# Mutating a nanobody against a MaoC family dehydratase

The target is a MaoC family dehydratase from Haloarculaceae.

Target sequence: MESTGLDDNRINVGDRVTFSKTVSERDVKRFATASGDTNRLHLDEEYASQTRFGRRIVHGTLVCGLISAALARLPGVTIYLSQDLSFLKPAEVDDRLTAVCEVATDLGRNKYQLTTDVLDEDGDRLIEGQAAVLIDETPESGRVMVETLADS

Starting nanobody, numbered sequentially along the chain: QVQLVESGGGLVQAGGSLRLSCAASGNISDIGLWGWYRQTPGSQRELVATIFRSKYKDAGNTNYVDSVKGRFTISGDNAKNTVYLQMSSLKPEDTAVYYCNLINVYDGDPYDDEYWGQGTQVTVSS

Predicted complex (target, then binder):
């Protein structure tokens, strides 16, 4: 039994979206430049080796970016309204991390609450949290104007 | 492309146990998510349990819907590309078709592939 495009565009409790990325040294350097967070803990291996972590660690906020990427995969235009989260375990440079977001509550008016976890390759949780989003309809394009407008 | 085949369903008296299995074949990613869903006629599928799948470790992050916590256990076996749902203390309200779900997750790629099994009936008599 195949779903229609309307059913496939619907967001239901229990729906999941994911995004996985190996966070490279290049990513960390680019994020440091973009964000202004140039703390040596993230950039200087010798310095980091002398800290409690023993190694460079990825910016916590860079890791959170994977949640945003996963949420953007919800059907429609995802507008990020709020985020609560806790950092449970640091990520090291070159770790592969996976954001897993699950729709927990339909808040009405195209708003949803999701659980937002970030896991390492072993499935250990680095971040736990919850987000609220608003989902707007996808903007129409020229190629869509002819047929899809008649259906909306 | 991935195929999922569920087994282990059947008729059981309340208080009994069943173990569902779901074997995957085809191109299985290194990282993914297993899920068990259930559905009764006229209702939407309900998420029952999930487990993070990693080729590097069989144990993973698990989540359960409240109504089954303490009674159901999801687990994986990477060597067999198989996920299990151990169901204990079964109740008549657990009667449903149970579906296996697998999400293949790819590094850096916005596309994930999602696969569903054909379902297996679980019937719990009072």
């Amino acid at each position: 039994m195949e779903s229609t495009g309307l059913d496939d565009n619907r967001i239901n409790v229990g729906d999941r979206v994911t995004f996985s990325k190996t966070v490279s040294e290049r990513d960390v350097k680019r994020f440091a430049t973009a964000s202004g967070d140039t703390n040596r803990l993230h950039l200087d291996e010798e310095y980091a080796s002398q800290t409690r972590f023993g190694r460079r660690i990825v910016h916590g906020t860079l890791v959170c970016g994977l949640i945003s990427a996963a949420l953007a995969r919800l059907p429609g235009v995802t507008i990020y309204l709020s985020q609560d989260l806790s950092f449970l375990k640091p990520a090291e440079v070159d770790d592969r991390l996976t954001a897993v977001c699950e729709v927990a509550t339909d808040l009405g008016r195209n708003k949803y609450q999701l659980t937002t976890d970030v896991l390492d390759e072993d499935g250990d949780r680095l971040i736990e949290g919850q987000a609220a989003v608003l989902i707007d309809e996808t903007p129409e394009s020229g190629r869509v104007m002819v047929e899809t407008l008649a259906d909306s | 492309q991935v195929q999922l085949v569920e087994s282990g369903g059947g008729l059981v008296q309340a208080g009994g146990s069943l173990r569902l299995s779901c074997a995957a074949s085809g191109n299985i990613s290194d990282i993914g998510l297993w899920g068990w869903y259930r559905q009764t006629p006229g209702s939407q599928r309900e998420l029952v349990a999930t487990i993070f799948r990693s080729k590097y470790k069989d144990a993973g992050n698990t989540n359960y819907v409240d109504s089954v916590k303490g009674r159901f256990t999801i687990s994986g076996d990477n060597a067999k590309n198989t996920v299990y749902l151990q169901m204990s203390s079964l109740k008549p309200e657990d009667t449903a078709v149970y579906y296996c779900n697998l999400i293949n997750v790819y590094d850096g790629d916005p596309y994930d592939d999602e696969y569903w099994g054909q379902g297996t009936q679980v019937t719990v008599s009072s």

All structures and binding effects described here are computer predictions, not measurements.

## W34F/F52T/Y111N/D112T

W34F/F52T/Y111N/D112T ranks far lower than the starting design, which remains the parent sequence. The candidate cannot be placed reliably on the target, so only the old contacts offer clues. The binder's Phe52, in CDR2, lies against target Thr98, Leu119 and Gly123, while its Asp112, in CDR3, hydrogen-bonds to Thr18 and forms a salt bridge with Arg73. Threonine supplies neither a broad ring nor a charge, so these are likelier causes than changes to the binder's lightly engaged Trp34 and Tyr111.

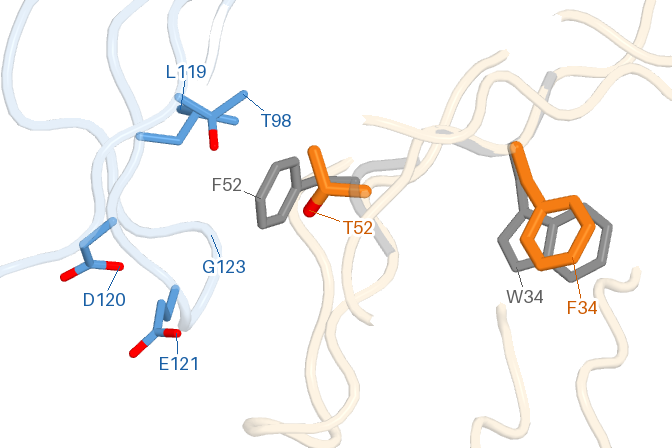
F52T and W34F laid onto the parent's pose near target Thr98, Leu119 and Gly123, with old side chains gray, new ones orange and target residues blue. Throughout, dashed lines are the polar contacts of just the one model drawn; only those that persist from model to model count as bonds in the text.

## Y56F/Y106K/D107Y/D112K

Y56F/Y106K/D107Y/D112K also ranks far lower, with no dependable binding geometry. In the parent, CDR3 Asp107 hydrogen-bonds to target Thr22 and sits against Lys21 and Arg96. The candidate removes this acid and Asp112, and adds lysines, one where the salt bridge to target Arg73 was. Positive charge plausibly suits this basic surface poorly.

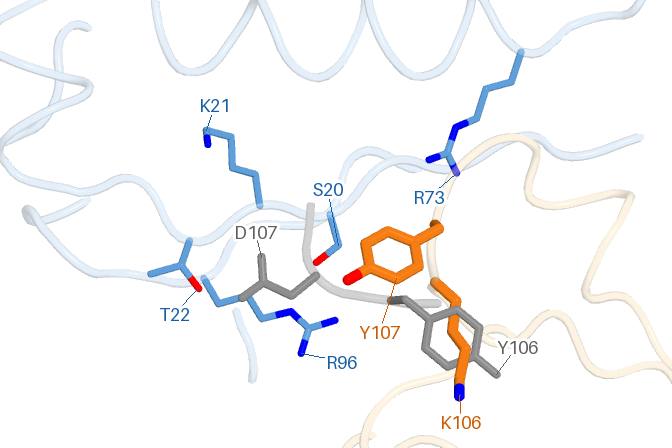
D107Y and Y106K superimposed on the parent's pose, with target Ser20, Lys21, Thr22, Arg73 and Arg96.

## V105I

V105I is predicted to bind more tightly and becomes the parent sequence. CDR3 Val105 hydrogen-bonds through its backbone to target Arg96. Isoleucine keeps that bond and also rests against Thr18 and Thr98 on the target's strands, while the binder's Tyr37 settles against Arg16. Threonine is partly nonpolar, so the extra carbon probably helps by covering surface that valine reaches less well.

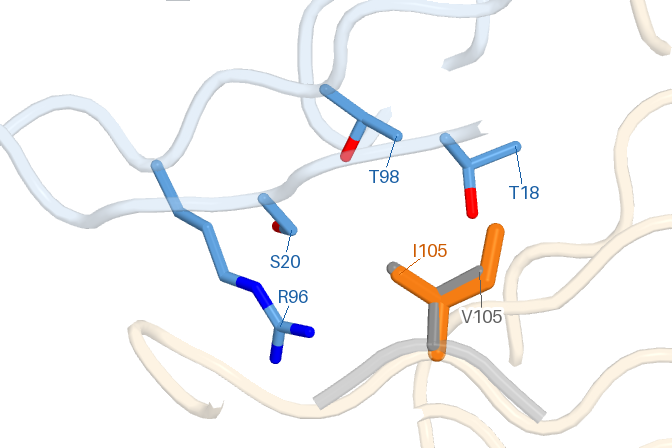
V105I beside target Thr18, Ser20, Arg96 and Thr98.

## T50H/I105D/D107S/D112Q

With T50H/I105D/D107S/D112Q, the modelled interaction gets much weaker and no credible pose emerges. Aspartate puts a charge where the binder's Ile105 covers the target's threonines, and both acids facing the basic patch become neutral. Histidine also adds bulk at CDR2 position 50, next to target Arg16. Any of these could contribute.

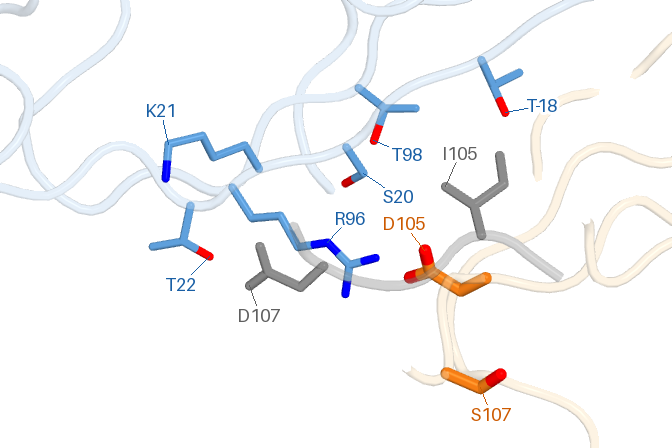
I105D and D107S laid onto the parent's pose, with target Thr18, Lys21, Thr22, Arg96 and Thr98.

## I105V/Y106K/P110E/Y111A

I105V/Y106K/P110E/Y111A is predicted to be harmless, ranking about level with the parent, which is kept. The binder's Val105 only grazes the target's threonines, but its Asp107 gains a salt bridge to Arg96, which may compensate. Glu110 preserves the proline's backbone hydrogen bond to target Arg73, Lys106 is as peripheral as the tyrosine was, and Ala111 gives up only a faint contact. These CDR3 side chains at 106, 110 and 111 appear fairly tolerant.

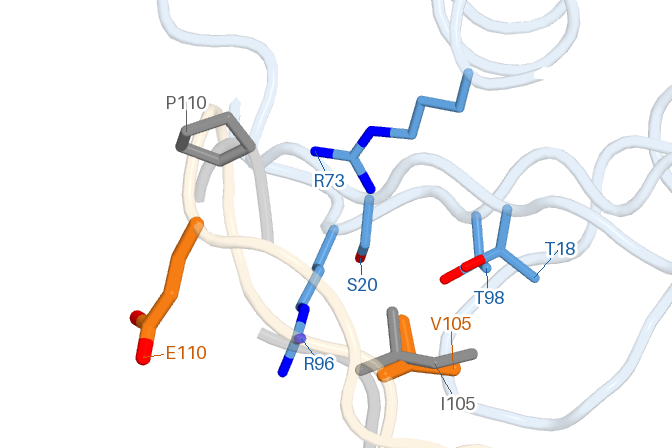
I105V and P110E with target Thr18, Ser20, Arg73, Arg96 and Thr98.

## D112N

D112N is predicted to destabilize the complex and is dropped. Asparagine has nearly the shape of aspartate and keeps the hydrogen bond to target Thr18, but it cannot form the salt bridge to Arg73 on the target's helix. With nothing gained in exchange, the lost charge is the likely cost in this parent.

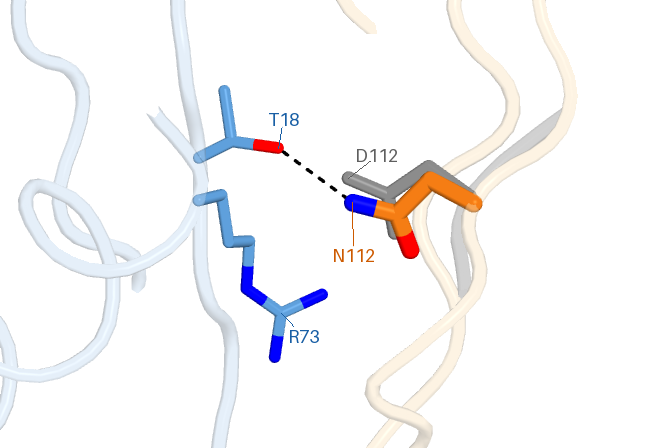
D112N next to target Thr18 and Arg73.

## L33F/F52G/K57P/D107Q

L33F/F52G/K57P/D107Q ranks far lower, and its position on the target is uncertain. Glycine strips away the binder's Phe52 ring, proline constrains CDR2 where Lys57 meets target Asp122, and glutamine neutralizes position 107. In CDR1, phenylalanine enlarges Leu33, which touches target Arg16. With every CDR altered, the causes cannot be separated.

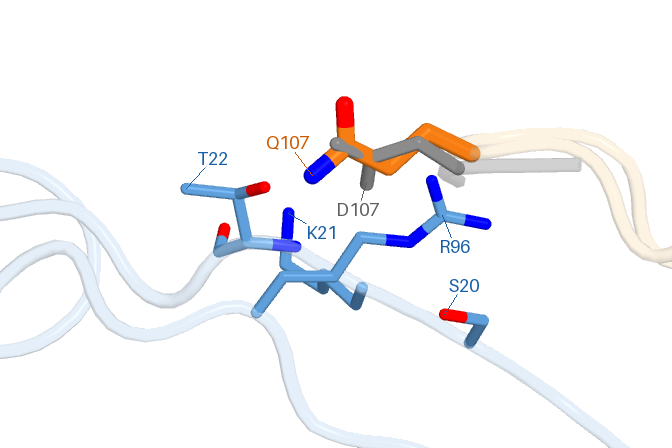
D107Q overlaid on the parent's pose, with target Ser20, Lys21, Thr22 and Arg96.

## L33R/Y106H/Y111S/E114T

L33R/Y106H/Y111S/E114T is predicted to be very harmful, again without a trustworthy pose. The binder's Tyr106 and Tyr111 make only glancing contacts, and its Glu114 makes no lasting one. Suspicion therefore falls on L33R, which places a positive charge beside target Arg16, although it is not tested alone.

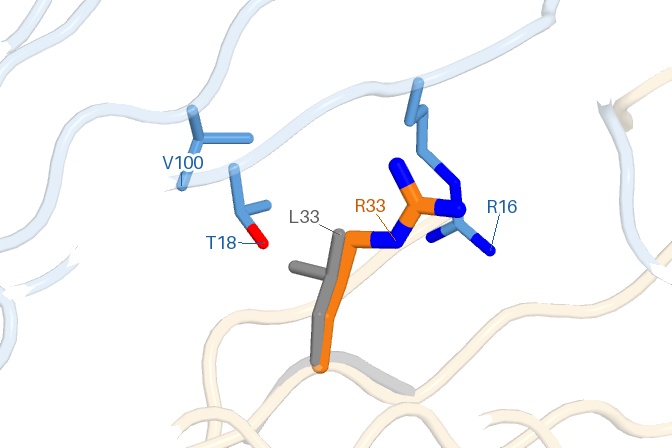
L33R laid onto the parent's pose near target Arg16, Thr18 and Val100.

## I105N/D107Q

I105N/D107Q ranks far lower and yields no reliable complex. Asparagine replaces the binder's nonpolar contact with target Thr18 and Thr98, while glutamine removes the negative charge near Lys21 and Arg96. Both amides can hydrogen-bond, but that ability apparently does not make up for the combined loss.

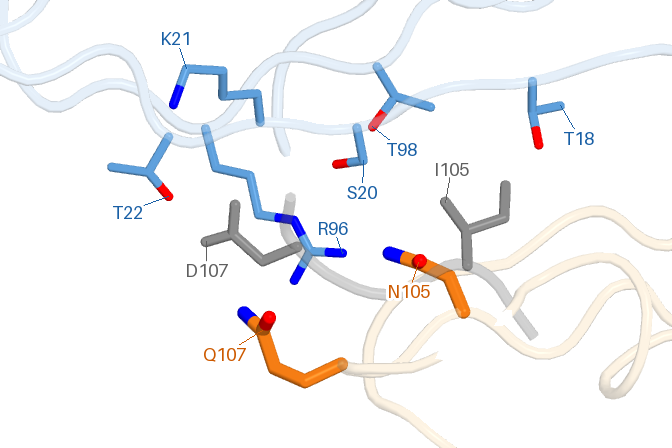
I105N and D107Q superimposed on the parent's pose, with target Thr18, Lys21, Thr22, Arg96 and Thr98.

## D107E/E114Y

D107E/E114Y is predicted to stabilize the complex, and both mutations enter the parent sequence. The binder's Glu107 retains the charge and the hydrogen bonds to target Thr22, and its longer chain now also lies along that residue. At the end of CDR3, Tyr114 turns an idle position into a contact, leaning on target Thr4 and Leu6 and hydrogen-bonding to the backbone of Arg16. The larger footprint probably helps, though neither mutation can be credited alone.

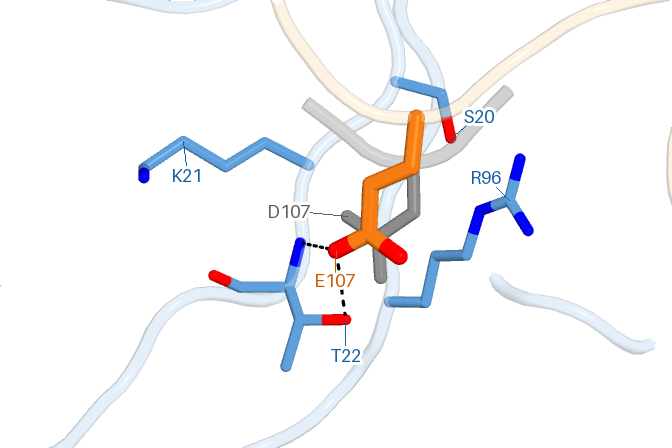
D107E among target Ser20, Lys21, Thr22 and Arg96.

## I105V/G108D

I105V/G108D is predicted to bind more weakly, so the parent stays. The binder's Val105 still touches target Thr18 but loses Thr98. Its Asp108 keeps the backbone pairing with Ser20 and gains a salt bridge to Lys21, yet loses the glycine's backbone hydrogen bond to Arg73. Binder Leu33 and Tyr111 also lose contacts. A new salt bridge need not outweigh a poorer fit around it.

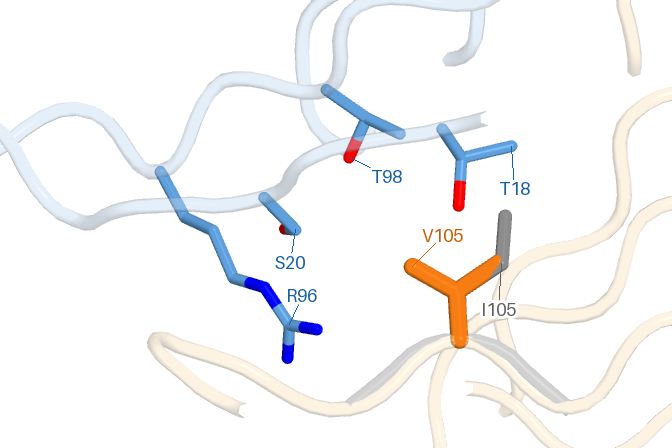
I105V with target Thr18, Ser20, Arg96 and Thr98.

## F52W/D112R

F52W/D112R ranks far lower. The binder's Trp52 keeps the phenylalanine's contacts and extends to target Glu121 and Asp122, hydrogen-bonding to the Glu121 backbone. Arg112, however, abandons target Thr18 and Arg73 and lies against Leu6 instead, and the binder's Gly108 loses its bond to Arg73. Repulsion between the arginines is a reasonable explanation, though the larger ring may also disturb the fit.

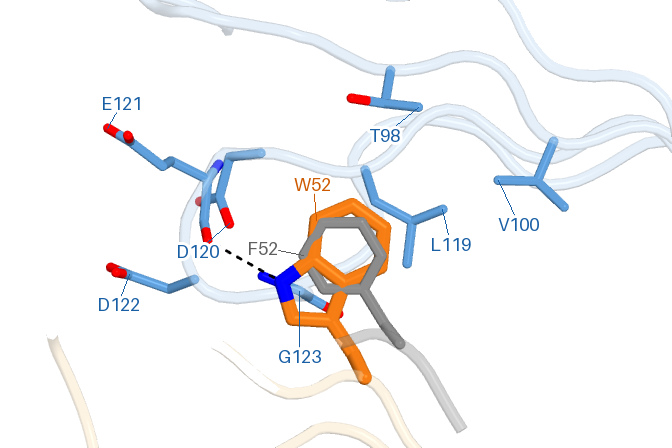
F52W beside target Thr98, Leu119, Glu121, Asp122 and Gly123.

## S54T/Y56R/Y106G/D112N

With S54T/Y56R/Y106G/D112N, the modelled interaction gets stronger, and all four mutations are carried forward. In CDR2, Arg56 replaces a marginal tyrosine contact with salt bridges to the target's acidic loop at Glu121 and Asp122. Thr54 keeps the serine's hydrogen bond to the Glu121 backbone and fits more closely against that residue. Position 106 stays peripheral as glycine, while the binder's Glu107 gains a salt bridge to Arg96.

D112N, unfavorable on its own earlier, again gives up the Arg73 salt bridge. This time the asparagine nestles against target Val17, Thr18 and Arg73 and hydrogen-bonds to both the side chain and backbone of Thr18. It may suit the new setting better, or the other mutations may simply cover its cost.

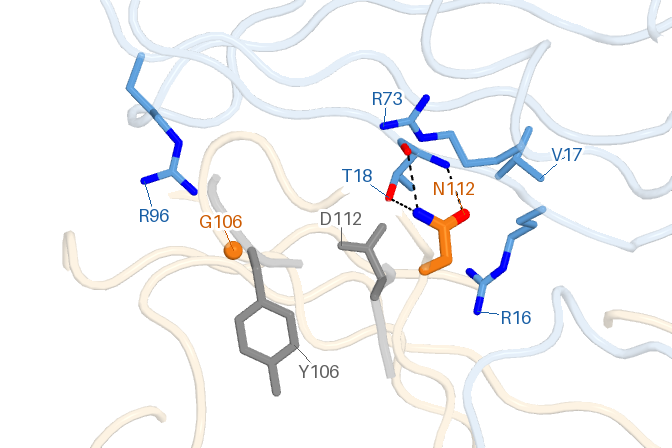
D112N and Y106G with target Arg16, Val17, Thr18, Arg73 and Arg96.

## L33P

L33P is predicted to be very harmful, leaving no convincing pose. The parent's Leu33 lies against target Arg16 and Val100, and its neighbor Trp34 makes a backbone hydrogen bond to Arg16. Proline has a shorter reach, lacks a backbone NH and restricts the chain, so it may disrupt both the contact and the shape of CDR1.

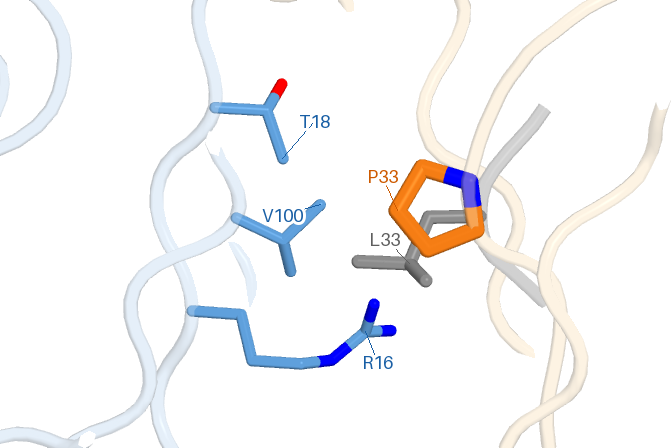
L33P near target Arg16, Thr18 and Val100.

## W34V/T50Y/F52L/I103L

W34V/T50Y/F52L/I103L ranks far lower. Binder positions 34 and 50 both lose their hydrogen bonds to target Arg16, and Leu103 in CDR3 shifts from Arg16 to Thr18. Leu52 retains only Leu119 from the patch that phenylalanine covers, giving up Thr98, Val100 and Gly123. The new side chains are largely nonpolar, which suggests that shape matters here as well as hydrophobicity.

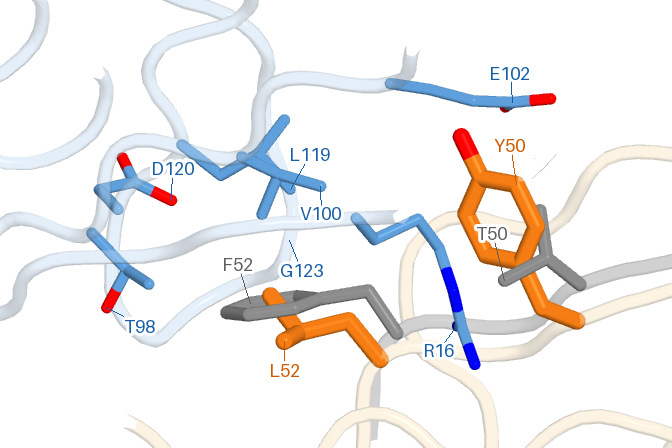
F52L and T50Y with target Arg16, Thr98, Val100, Glu102, Leu119 and Gly123.

## G35P

G35P is predicted to bind more weakly and is not kept. The binder's Gly35 only brushes target Arg16, so little is lost directly. Its neighbors suffer instead: Trp34 and Tyr37 lose their hydrogen bonds to Arg16, and Leu33 leaves Val100. Proline probably distorts the backbone that positions them.

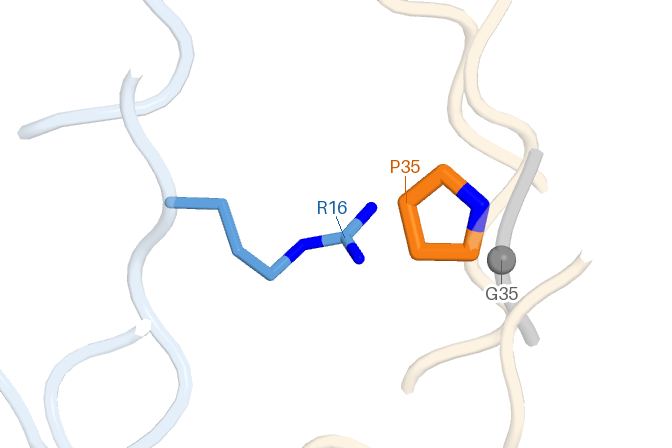
G35P beside target Arg16.

## L33Y/Y114R

L33Y/Y114R ranks lower than the parent. The binder's Tyr33 keeps the leucine's contacts, adds target Thr18 and makes a backbone hydrogen bond to Arg16. Its Arg114 preserves the bond to the Arg16 backbone but trades Ser3 and Thr4 for Leu6, while Asn112 loosens against Thr18. The contacts do not clearly explain the decline, though added positive charge near target Arg16 may contribute.

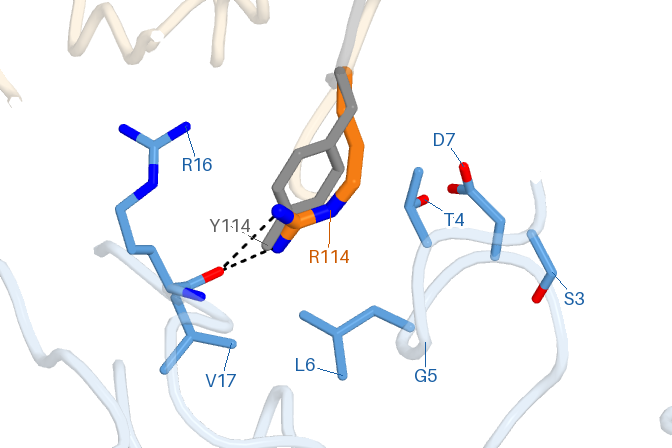
Y114R with target Ser3, Thr4, Leu6, Asp7 and Arg16.

## I103N/G108R

I103N/G108R is predicted to destabilize the complex greatly. The binder's Asn103 merely skims target Arg16, where isoleucine sits snugly. Arg108 loses the glycine's backbone pairing with Ser20 and brings positive charge to a basic region. The binder's Asn112 also loses close contact with Val17 and Thr18, suggesting that CDR3 loosens along the target strand.

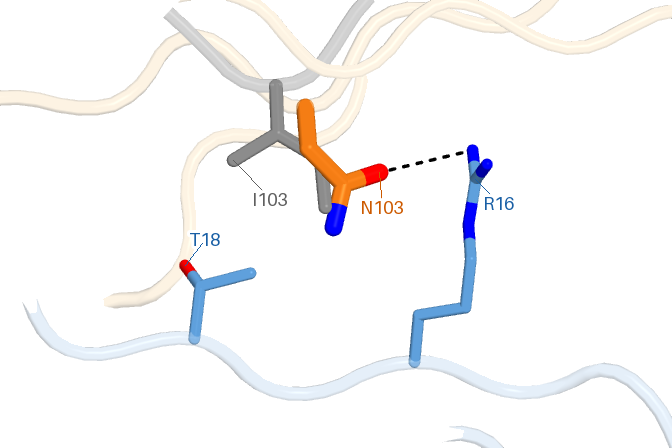
I103N next to target Arg16 and Thr18.

## The resulting design

The best design carries S54T/Y56R/V105I/Y106G/D107E/D112N/E114Y. It ranks far higher than the starting nanobody, and its interface is predicted with confidence.

Final sequence: QVQLVESGGGLVQAGGSLRLSCAASGNISDIGLWGWYRQTPGSQRELVATIFRTKRKDAGNTNYVDSVKGRFTISGDNAKNTVYLQMSSLKPEDTAVYYCNLINIGEGDPYNDYYWGQGTQVTVSS

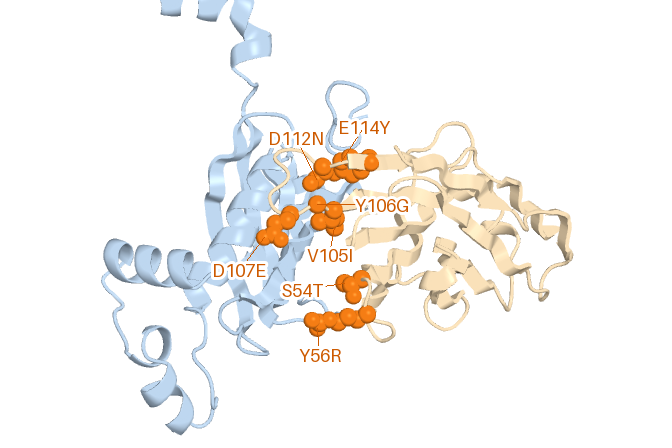
The whole final complex, with the target pale blue, the binder pale orange and side chains that differ from the start as orange spheres.

## What this target wants from a binder

The predictions favor a binder that surrounds target Arg16 and covers the nearby strands with well-fitting side chains. Binder Leu33 and Ile103 lie against Arg16, while Tyr37, Thr50, Asn101 and the Trp34 backbone hydrogen-bond to it. Phenylalanine at 52 covers target Thr98, Val100, Leu119 and Gly123. Isoleucine at 105 spans Thr18 and Thr98, and is the only gain traced to a single mutation.

They also favor matching charge locally: an acid at binder position 107 for target Lys21 and Arg96, and arginine at 56, beside Thr54, for the Glu121 and Asp122 loop. Position 112 suits a short hydrogen-bonding side chain facing Thr18, either aspartate or, in the final combination, asparagine. Glycine at 108 pairs with the Ser20 backbone, and tyrosine at 114 reaches the target's N-terminal loop. Positions 106, 110 and 111 seem more permissive.

The predictions argue against proline at binder position 33 or 35. Less certainly, because these mutations come in groups, they disfavor positive charge at 33, 108, 112 or 114, polar residues at 103 or 105, a smaller side chain at 52, and loss of the acid at 107.